The target was a YpoC-like domain-containing protein from Planococcaceae.

Target sequence: MPSQKLTENEIAPFFAEWAVIREQLISLHRERSRQAAVTAADAIALYECLLLHCAEYDLMPVNGKERLHFIKANSGNYAAFRQLDELFSEMKKKIAVKRSQLNNANGAGAVPEGHGS

Starting nanobody, numbered sequentially along its chain: QVQLVESGGGLVQAGDSLRVSCAGSGFTSFEHKTGWFRQAPGKEREFVASISEDGQTSYADSVRGRFTISRDNAESMMYLQMNSLKPEDTAVYYCAAAARVRGRSGGSILKLYWGQGTQVTVSS

Co-folded model of the target and the binder:
């Protein structure tokens, strides 16, 4: 089922990993650590994996390509961290909306045929 | 290090079939989400097919019913069987795989890797 790619089981691991990296980035920026750029690279990699996971549905935040370009070019910068945080939040919202749309379409069909096909 | 290498591209005629392969190294298998993308000249790279950790497949509407993605985790291979090829399928085909690697911060992270691409050309 197409909507299974966007279920909580499929999506939650991405955001759980982001939550960990996000806390690390907050601490690193508070300390003005040069390590912030290194940790941001890990976060960017995770964001790109989330995009791959959702690629069938063409989900992308508004101006997402340009915003990601800015983030990569400025990855040690607090403004880039803030932009990346917004990209994750916007993706979470778009995923939730798309999940609801797919579930409504399935519910309208009411398919009880069960035999796993 | 993680490396993906595509092979099997070539020139074929419309209606023909072709199978492209992606060999992975530097990780245990294609056990995480993997997929195929393609890029035609002058166009953005687009999704073709993916296979999830549990084996669920997904396809772009333009290839559904004609293309089949599969994998062989024991051999670290991923395949795209392309049937009923059309000139519109002409593109460089890239495999992509998420792999769990050690992050720069020391923890385990999921990171996306791409192959170099293999050219598929379909003449009418």
């Amino acid at each position: 089922m197409p909507s299974q790619k966007l279920t909580e089981n499929e999506i939650a691991p991405f955001f759980a990993e982001w939550a960990v990296i996000r806390e690390q980035l907050i601490s690193l920026h508070r300390e003005r650590s040069r390590q912030a750029a290194v940790t941001a690279a890990d976060a960017i990699a995770l964001y790109e994996c989330l995009l791959l996971h959702c690629a069938e549905y063409d989900l992308m935040p508004v101006n997402g390509k340009e915003r990601l370009h800015f983030i990569k070019a400025n990855s040690g910068n607090y403004a880039a961290f803030r932009q990346l945080d917004e990209l994750f939040s916007e993706m979470k919202k778009k995923i939730a909306v798309k999940r609801s749309q797919l579930n409504n379409a399935n519910g309208a069909g009411a398919v009880p045929e069960g035999h796993g096909s | 290090q993680v490396q993906l290498v595509e092979s099997g591209g070539g020139l074929v005629q419309a209606g023909d079939s072709l199978r492209v392969s992606c060999a992975g190294s530097g990780f245990t298998s294609f056990e995480h989400k993997t997929g195929w993308f393609r890029q035609a000249p002058g166009k953005e790279r687009e999704f073709v097919a993916s296979i999830s950790e549990d084996g669920q497949t997904s396809y772009a509407d333009s290839v559904r019913g004609r293309f089949t993605i599969s994998r062989d985790n024991a051999e670290s291979m991923m395949y795209l069987q392309m049937n009923s090829l059309k000139p519109e399928d002409t593109a460089v085909y890239y495999c992509a795989a998420a792999a769990r690697v050690r992050g720069r911060s020391g923890g385990s992270i999921l990171k996306l890797y791409w192959g170099q691409g293999t050219q598929v050309t379909v003449s009418s």

All structures and outcomes described here were computed, not measured.

## Variant 1: Arg100→Ile

Arg100, in the binder's CDR3 loop, formed a salt bridge with target Glu17. The Arg100→Ile variant showed poorer predicted binding than the starting design, which remained the incumbent, or best design so far. No reliable bound structure emerged. Isoleucine cannot pair with a carboxylate, so losing the bridge was the likely cause.

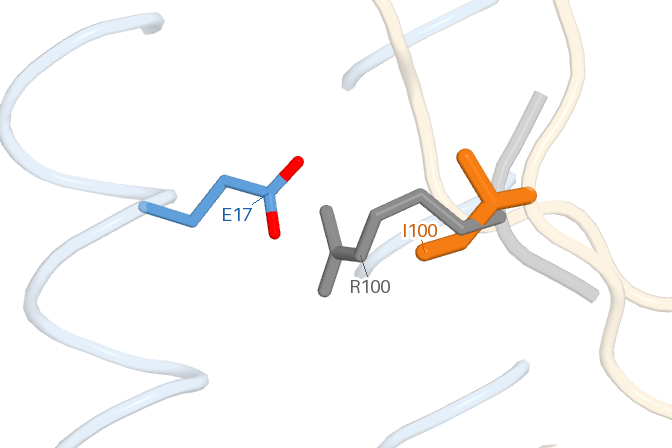
Arg100→Ile beside target Glu17, with the old side chain gray, the new one orange and target residues blue. Throughout, dashed lines are the polar contacts of just the one model drawn; only those that persist from model to model count as bonds in the text.

## Variant 2: Lys33→Arg and Lys111→Tyr

Binder Lys33, in CDR1, lay against target Leu52 and His53, hydrogen-bonded to the histidine and sat near the like-charged target Lys5. Lys111, in CDR3, rested on target Ala45. With Lys33→Arg and Lys111→Tyr, the binder likely ranked below the incumbent. Its placement was uncertain. Both replacements were bulkier, and either might have crowded the interface.

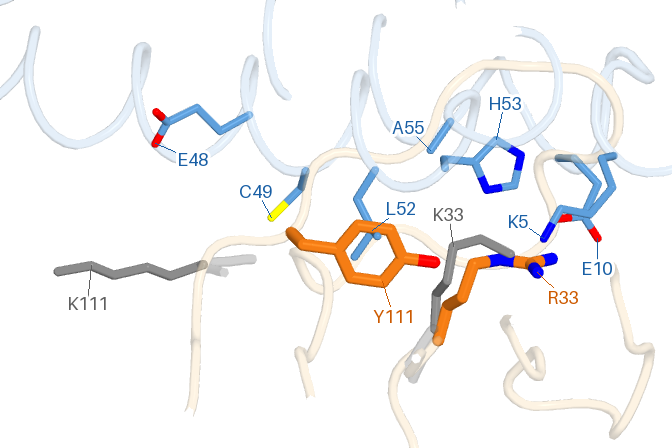
Lys33→Arg and Lys111→Tyr, overlaid on the earlier pose, with target residues including Lys5, Leu52 and His53.

## Variant 3: Ser50→Gly and Arg100→Lys

Ser50, in CDR2, hydrogen-bonded to target Lys5, while Arg100 paired with target Glu17. Together, Ser50→Gly and Arg100→Lys gave poorer predicted binding and no dependable complex. Glycine removed the hydroxyl, and lysine kept the charge but lacked arginine's reach and forked bonding geometry. Either loss could have mattered.

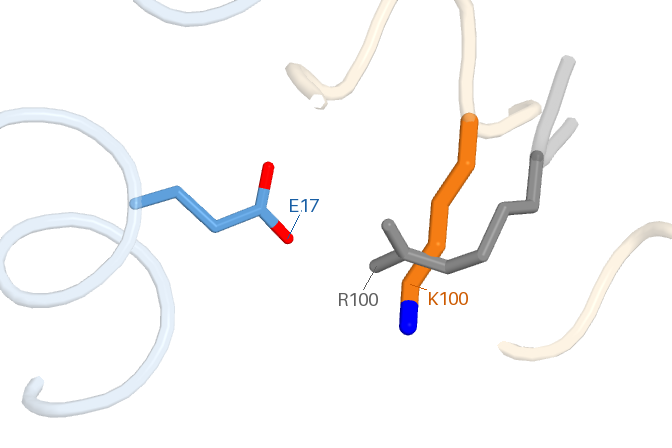
Arg100→Lys near target Glu17, overlaid on the earlier pose.

## Variant 4: Ser105→Asn and Leu112→Thr

In CDR3, Ser105 hydrogen-bonded to target Asp42, and Leu112 lay against target Glu48. Ser105→Asn with Leu112→Thr kept predicted affinity near the incumbent's, and neither was retained. Asn105 bonded to target Thr39 instead, Thr112 to the backbone of target Cys49, and binder Lys33 to the backbone of target His53. The new bonds may have roughly offset the lost contacts.

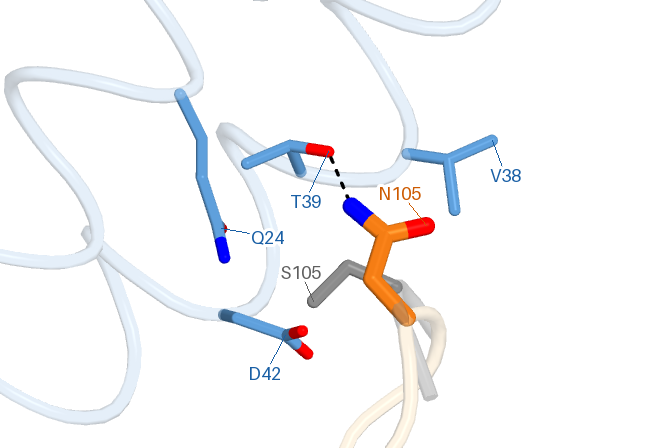
Ser105→Asn with target Gln24, Val38, Thr39 and Asp42.

## Variant 5: Ser105→Thr and Leu110→Phe

Ser105 bonded to target Asp42, and Leu110, also in CDR3, nestled against target Phe14 and Cys49. In the prediction, the Ser105→Thr, Leu110→Phe variant looked like a worse binder than the incumbent. Its binding mode was unresolved. Although each mutation preserved the side chain's general character, the added methyl or the ring may have fitted poorly.

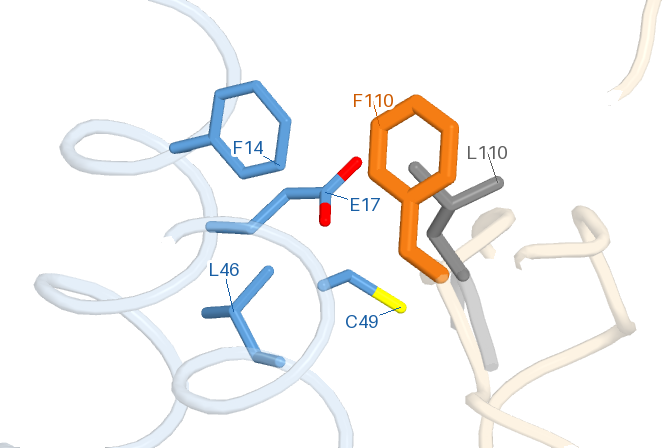
Leu110→Phe with target Phe14, Glu17, Leu46 and Cys49.

## Variant 6: Ser50→Tyr and Arg100→Lys

The binder's bond to target Lys5 and bridge to target Glu17 were again altered together. The Ser50→Tyr, Arg100→Lys variant showed poorer predicted binding and could not be placed reliably. Lys100 was shared with variant 3, making it a suspect, but it was never tested apart from the loss of Ser50.

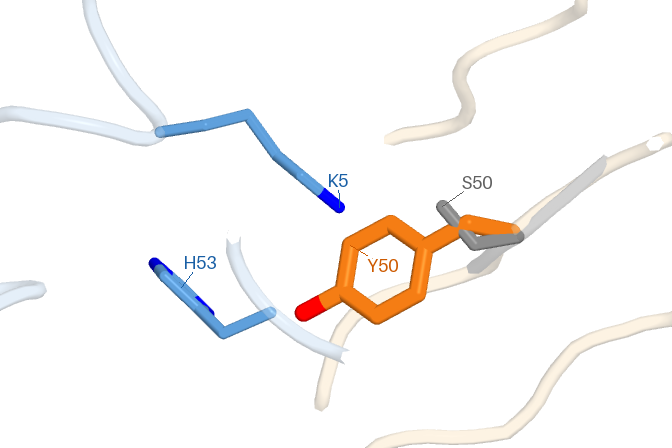
Ser50→Tyr near target Lys5 and His53, overlaid on the earlier pose.

## Variant 7: Lys111→Val

Binder Lys111 rested on target Ala45. With Lys111→Val, the binder likely ranked below the incumbent, and no clear complex was obtained. Lysine's long, flexible chain may have covered the alanine better than branched valine could, and its charge may have suited the acidic surroundings.

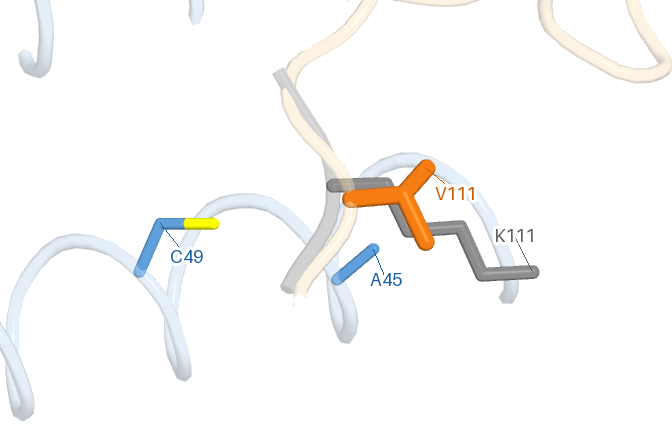
Lys111→Val with target Ala45 and Cys49.

## Variant 8: Leu110→Ile

Binder Leu110 made hydrophobic contact with target Phe14 and Cys49. The predicted result of Leu110→Ile was poorer binding, with an uncertain orientation on the target. Because these residues are isomers, differing in where they branch, the site appeared to select for shape as well as hydrophobicity.

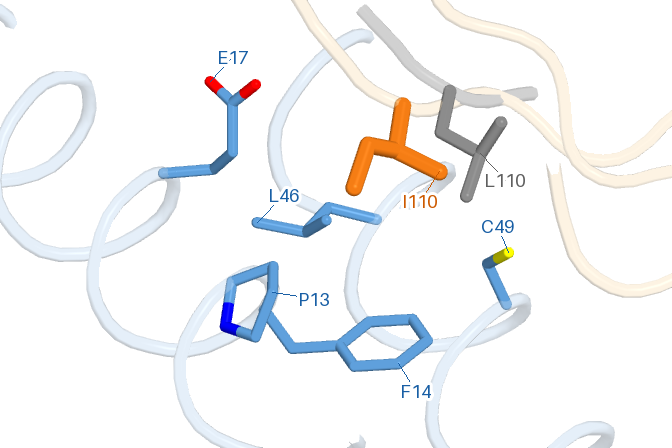
Leu110→Ile with target Pro13, Phe14, Glu17, Leu46 and Cys49.

## Variant 9: Leu112→Asp

Binder Leu112 leaned on target Glu48. Leu112→Asp raised predicted affinity greatly, and this variant became the incumbent. Asp112 still contacted Glu48, despite their like charges, so the local contact did not explain the gain.

Elsewhere, binder Lys33 formed a salt bridge with target Glu56, and framework Trp114 settled onto target Leu52. Binder Ser58 and Arg104 stopped packing against target Glu56 and Val38, respectively. The smaller, polar residue may have let the whole binder seat more favorably.

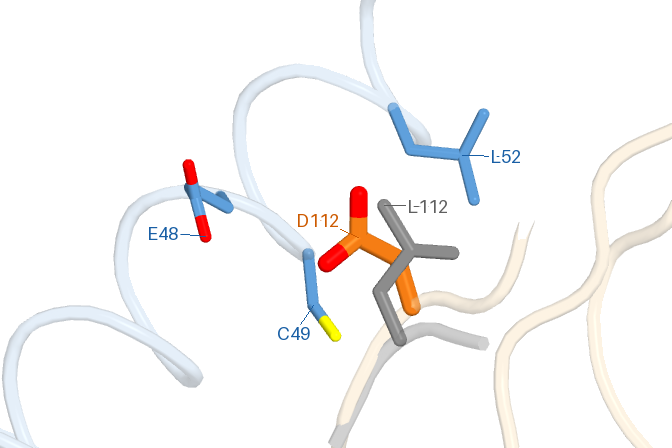
Leu112→Asp with target Glu48, Cys49 and Leu52.

## Variant 10: Gly103→Leu

Gly103, in CDR3, only grazed target Asp42. The Gly103→Leu variant looked like a far worse binder than the incumbent in the prediction, and had no trustworthy bound structure. Glycine takes little room and permits unusual backbone angles, so leucine may have distorted the loop that held Asp42.

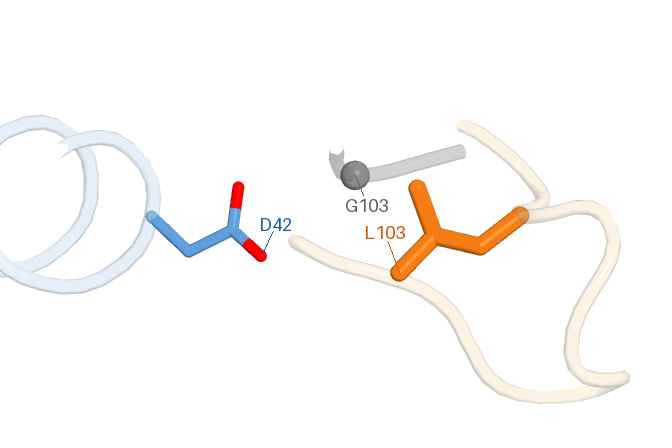
Gly103→Leu near target Asp42, overlaid on the earlier pose.

## Variant 11: Ser105→Asn and Asp112→Glu

Binder Ser105 now held target Asp42 through both side-chain and backbone hydrogen bonds, and Asp112 contacted target Glu48. The Ser105→Asn, Asp112→Glu variant showed poorer predicted binding. Glu112 kept the Glu48 contact and binder Arg104 returned to target Val38, but Asn105 only brushed Asp42 and its neighbors. The lost bonds were a plausible cause, though the mutations were not separated.

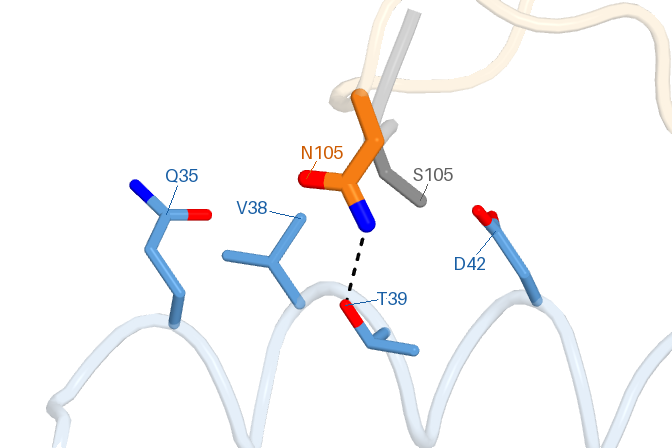
Ser105→Asn with target Gln35, Val38, Thr39 and Asp42.

## Variant 12: Leu110→Tyr

Binder Leu110 sat against target Phe14 and Cys49. With Leu110→Tyr, the binder likely ranked below the incumbent. Tyr110 kept Cys49 but exchanged Phe14 for target Leu46, and the bridge from binder Lys33 to target Glu56 disappeared. The ring may have shifted the binder, consistent with a site shaped for leucine.

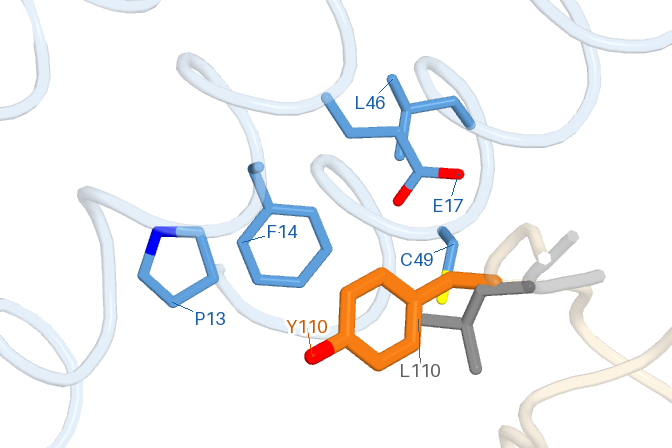
Leu110→Tyr with target Pro13, Phe14, Glu17, Leu46 and Cys49.

## Variant 13: Ala98→Gln

Ala98, early in CDR3, lightly touched target Cys49 and Leu52. Ala98→Gln gave poorer predicted binding. Yet Gln98 packed against both and hydrogen-bonded to the Cys49 backbone, while binder Asp112 gained contact with the same pair and escaped the charge of target Glu48. These apparently favorable contacts left the result unexplained, although burying polar groups may have carried a cost.

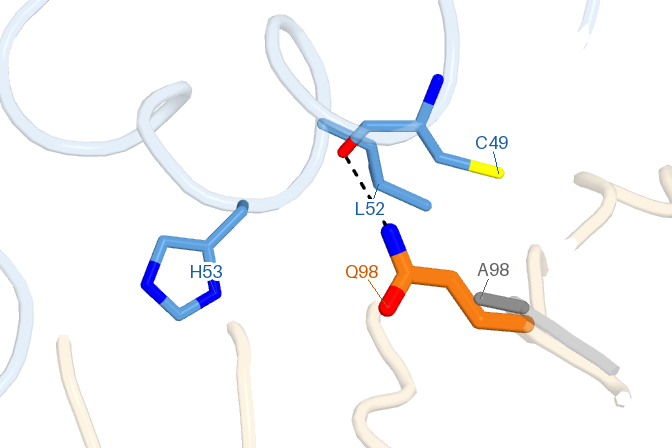
Ala98→Gln with target Cys49, Leu52 and His53.

## Variant 14: Ala98→Pro

The same alanine, at the edge of target Cys49 and Leu52, was next replaced by proline. Ala98→Pro raised predicted affinity and joined Asp112 in the new incumbent. Pro98 touched the target just as lightly, but binder Ala96 now packed against Leu52. Proline restricts the backbone and may have steadied the base of CDR3 without glutamine's polar bulk.

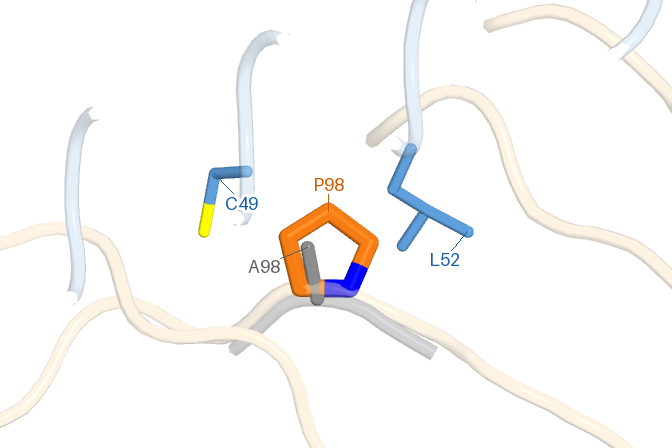
Ala98→Pro with target Cys49 and Leu52.

## Variant 15: Ile109→Tyr

Ile109, in CDR3, lay against target Asp42. The Ile109→Tyr variant was predicted to be a far worse binder than the incumbent, and no convincing complex formed. The large ring probably lacked room against the target helix and may have disturbed the neighboring bonds to Asp42.

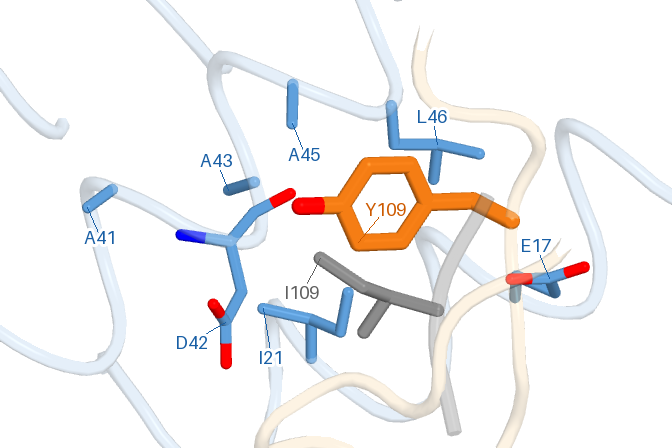
Ile109→Tyr, overlaid on the earlier pose, with target residues including Ala41, Asp42, Ala45 and Leu46.

## Variant 16: Gln56→Asn

Binder Gln56, in CDR2, skimmed Ser3 and Gln4 in a loop of the target. The Gln56→Asn variant showed essentially unchanged predicted binding and was not kept. The shorter Asn56 made no persistent target contact, suggesting that this peripheral interaction had contributed little.

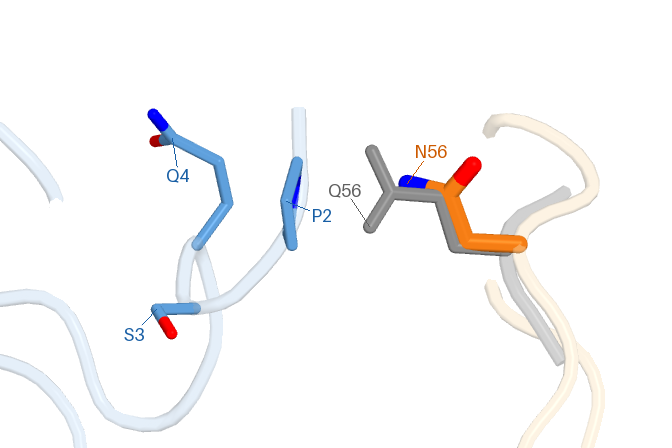
Gln56→Asn near target Pro2, Ser3 and Gln4.

## Variant 17: Ser52→Gln and Asp112→Glu

Binder Ser52, in CDR2, had no lasting target contact, while Asp112 lay against target Glu48. With Ser52→Gln and Asp112→Glu, the binder likely ranked above the incumbent, and both were carried forward. Gln52 just reached target Glu10, Glu112 stayed against Glu48, and framework Phe47 lost contact with target Ala55. These small shifts did not explain the gain, and neither mutation could be credited alone. Glu112 had also appeared in the poorer variant 11, so its value may have depended on the accompanying changes.

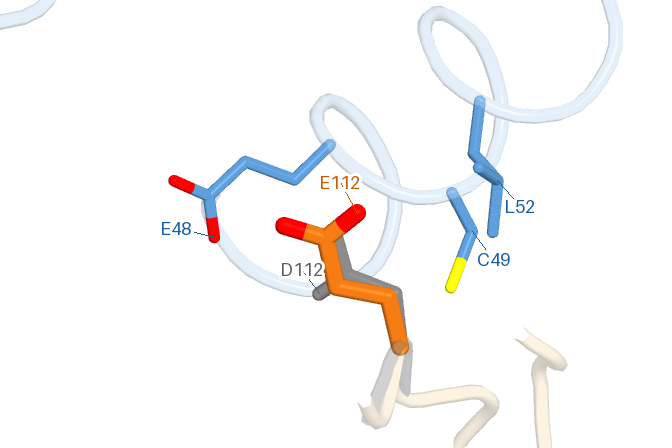
Asp112→Glu with target Glu48, Cys49 and Leu52.

## Variant 18: Gln52→Ser and Glu112→Leu

Binder Gln52 lay at the fringe of target Glu10, and Glu112 contacted target Glu48. Gln52→Ser with Glu112→Leu restored the starting residues and gave poorer predicted binding, so the incumbent stood. Ser52 lost touch with the target, while Leu112 packed against Glu48 and target Leu52.

Binder Phe47, Ser58 and Pro98 gained packing against target Ala55, Glu56 and Leu52, respectively, but binder Ala96 and Trp114 came away from Leu52. This variant differed from the earlier Pro98 incumbent only at position 112. Together with variant 9, it suggested that an acidic residue there helped seat Trp114 on the target.

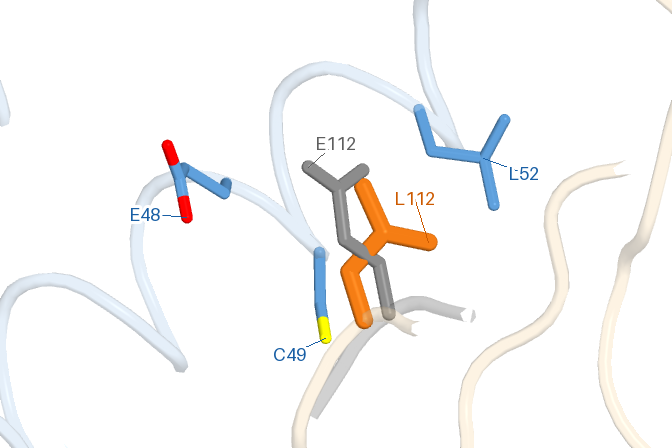
Glu112→Leu with target Glu48, Cys49 and Leu52.

## What the predictions favored

The best design was variant 17, carrying Ser52→Gln, Ala98→Pro and Leu112→Glu relative to the start. Its predicted binding was far better than the starting design's, and its interface was modelled with confidence.

Final sequence: QVQLVESGGGLVQAGDSLRVSCAGSGFTSFEHKTGWFRQAPGKEREFVASIQEDGQTSYADSVRGRFTISRDNAESMMYLQMNSLKPEDTAVYYCAAPARVRGRSGGSILKEYWGQGTQVTVSS

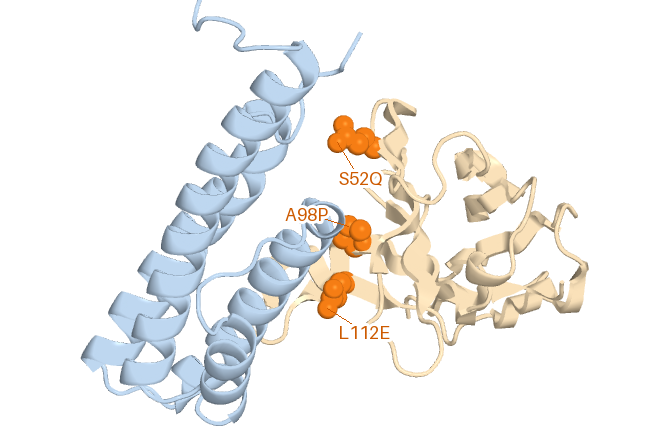
The final complex, with the target pale blue, the binder pale orange and the side chains that differ from the start as orange spheres.

The predictions favored a binder that met this acidic, mostly helical surface with well-placed charges and hydrogen bonds. Binder Arg100 paired with target Glu17, and Lys33 bridged to target Glu56 while also holding His53. Binder Ser58 bonded to Glu56 as well, and framework Glu44 paired with target Lys65. Target Asp42 was held by binder Ser105 and the Arg104 backbone.

Nonpolar contacts called for close fit: leucine at binder position 110 against target Phe14 and Cys49, isoleucine at 109 against Asp42, and lysine's long chain at 111 over Ala45. Binder Phe37, Ala96 and Trp114 gathered around target Leu52. Proline was favored at binder position 98, and an acidic residue was preferred to leucine at 112, despite the nearby target Glu48.

The predictions argued most strongly against bulk at binder positions 103 and 109. They also disfavored removing the charge at 100, reshaping Leu110, and placing valine at 111 or glutamine at 98, even though that glutamine made more contacts with the target.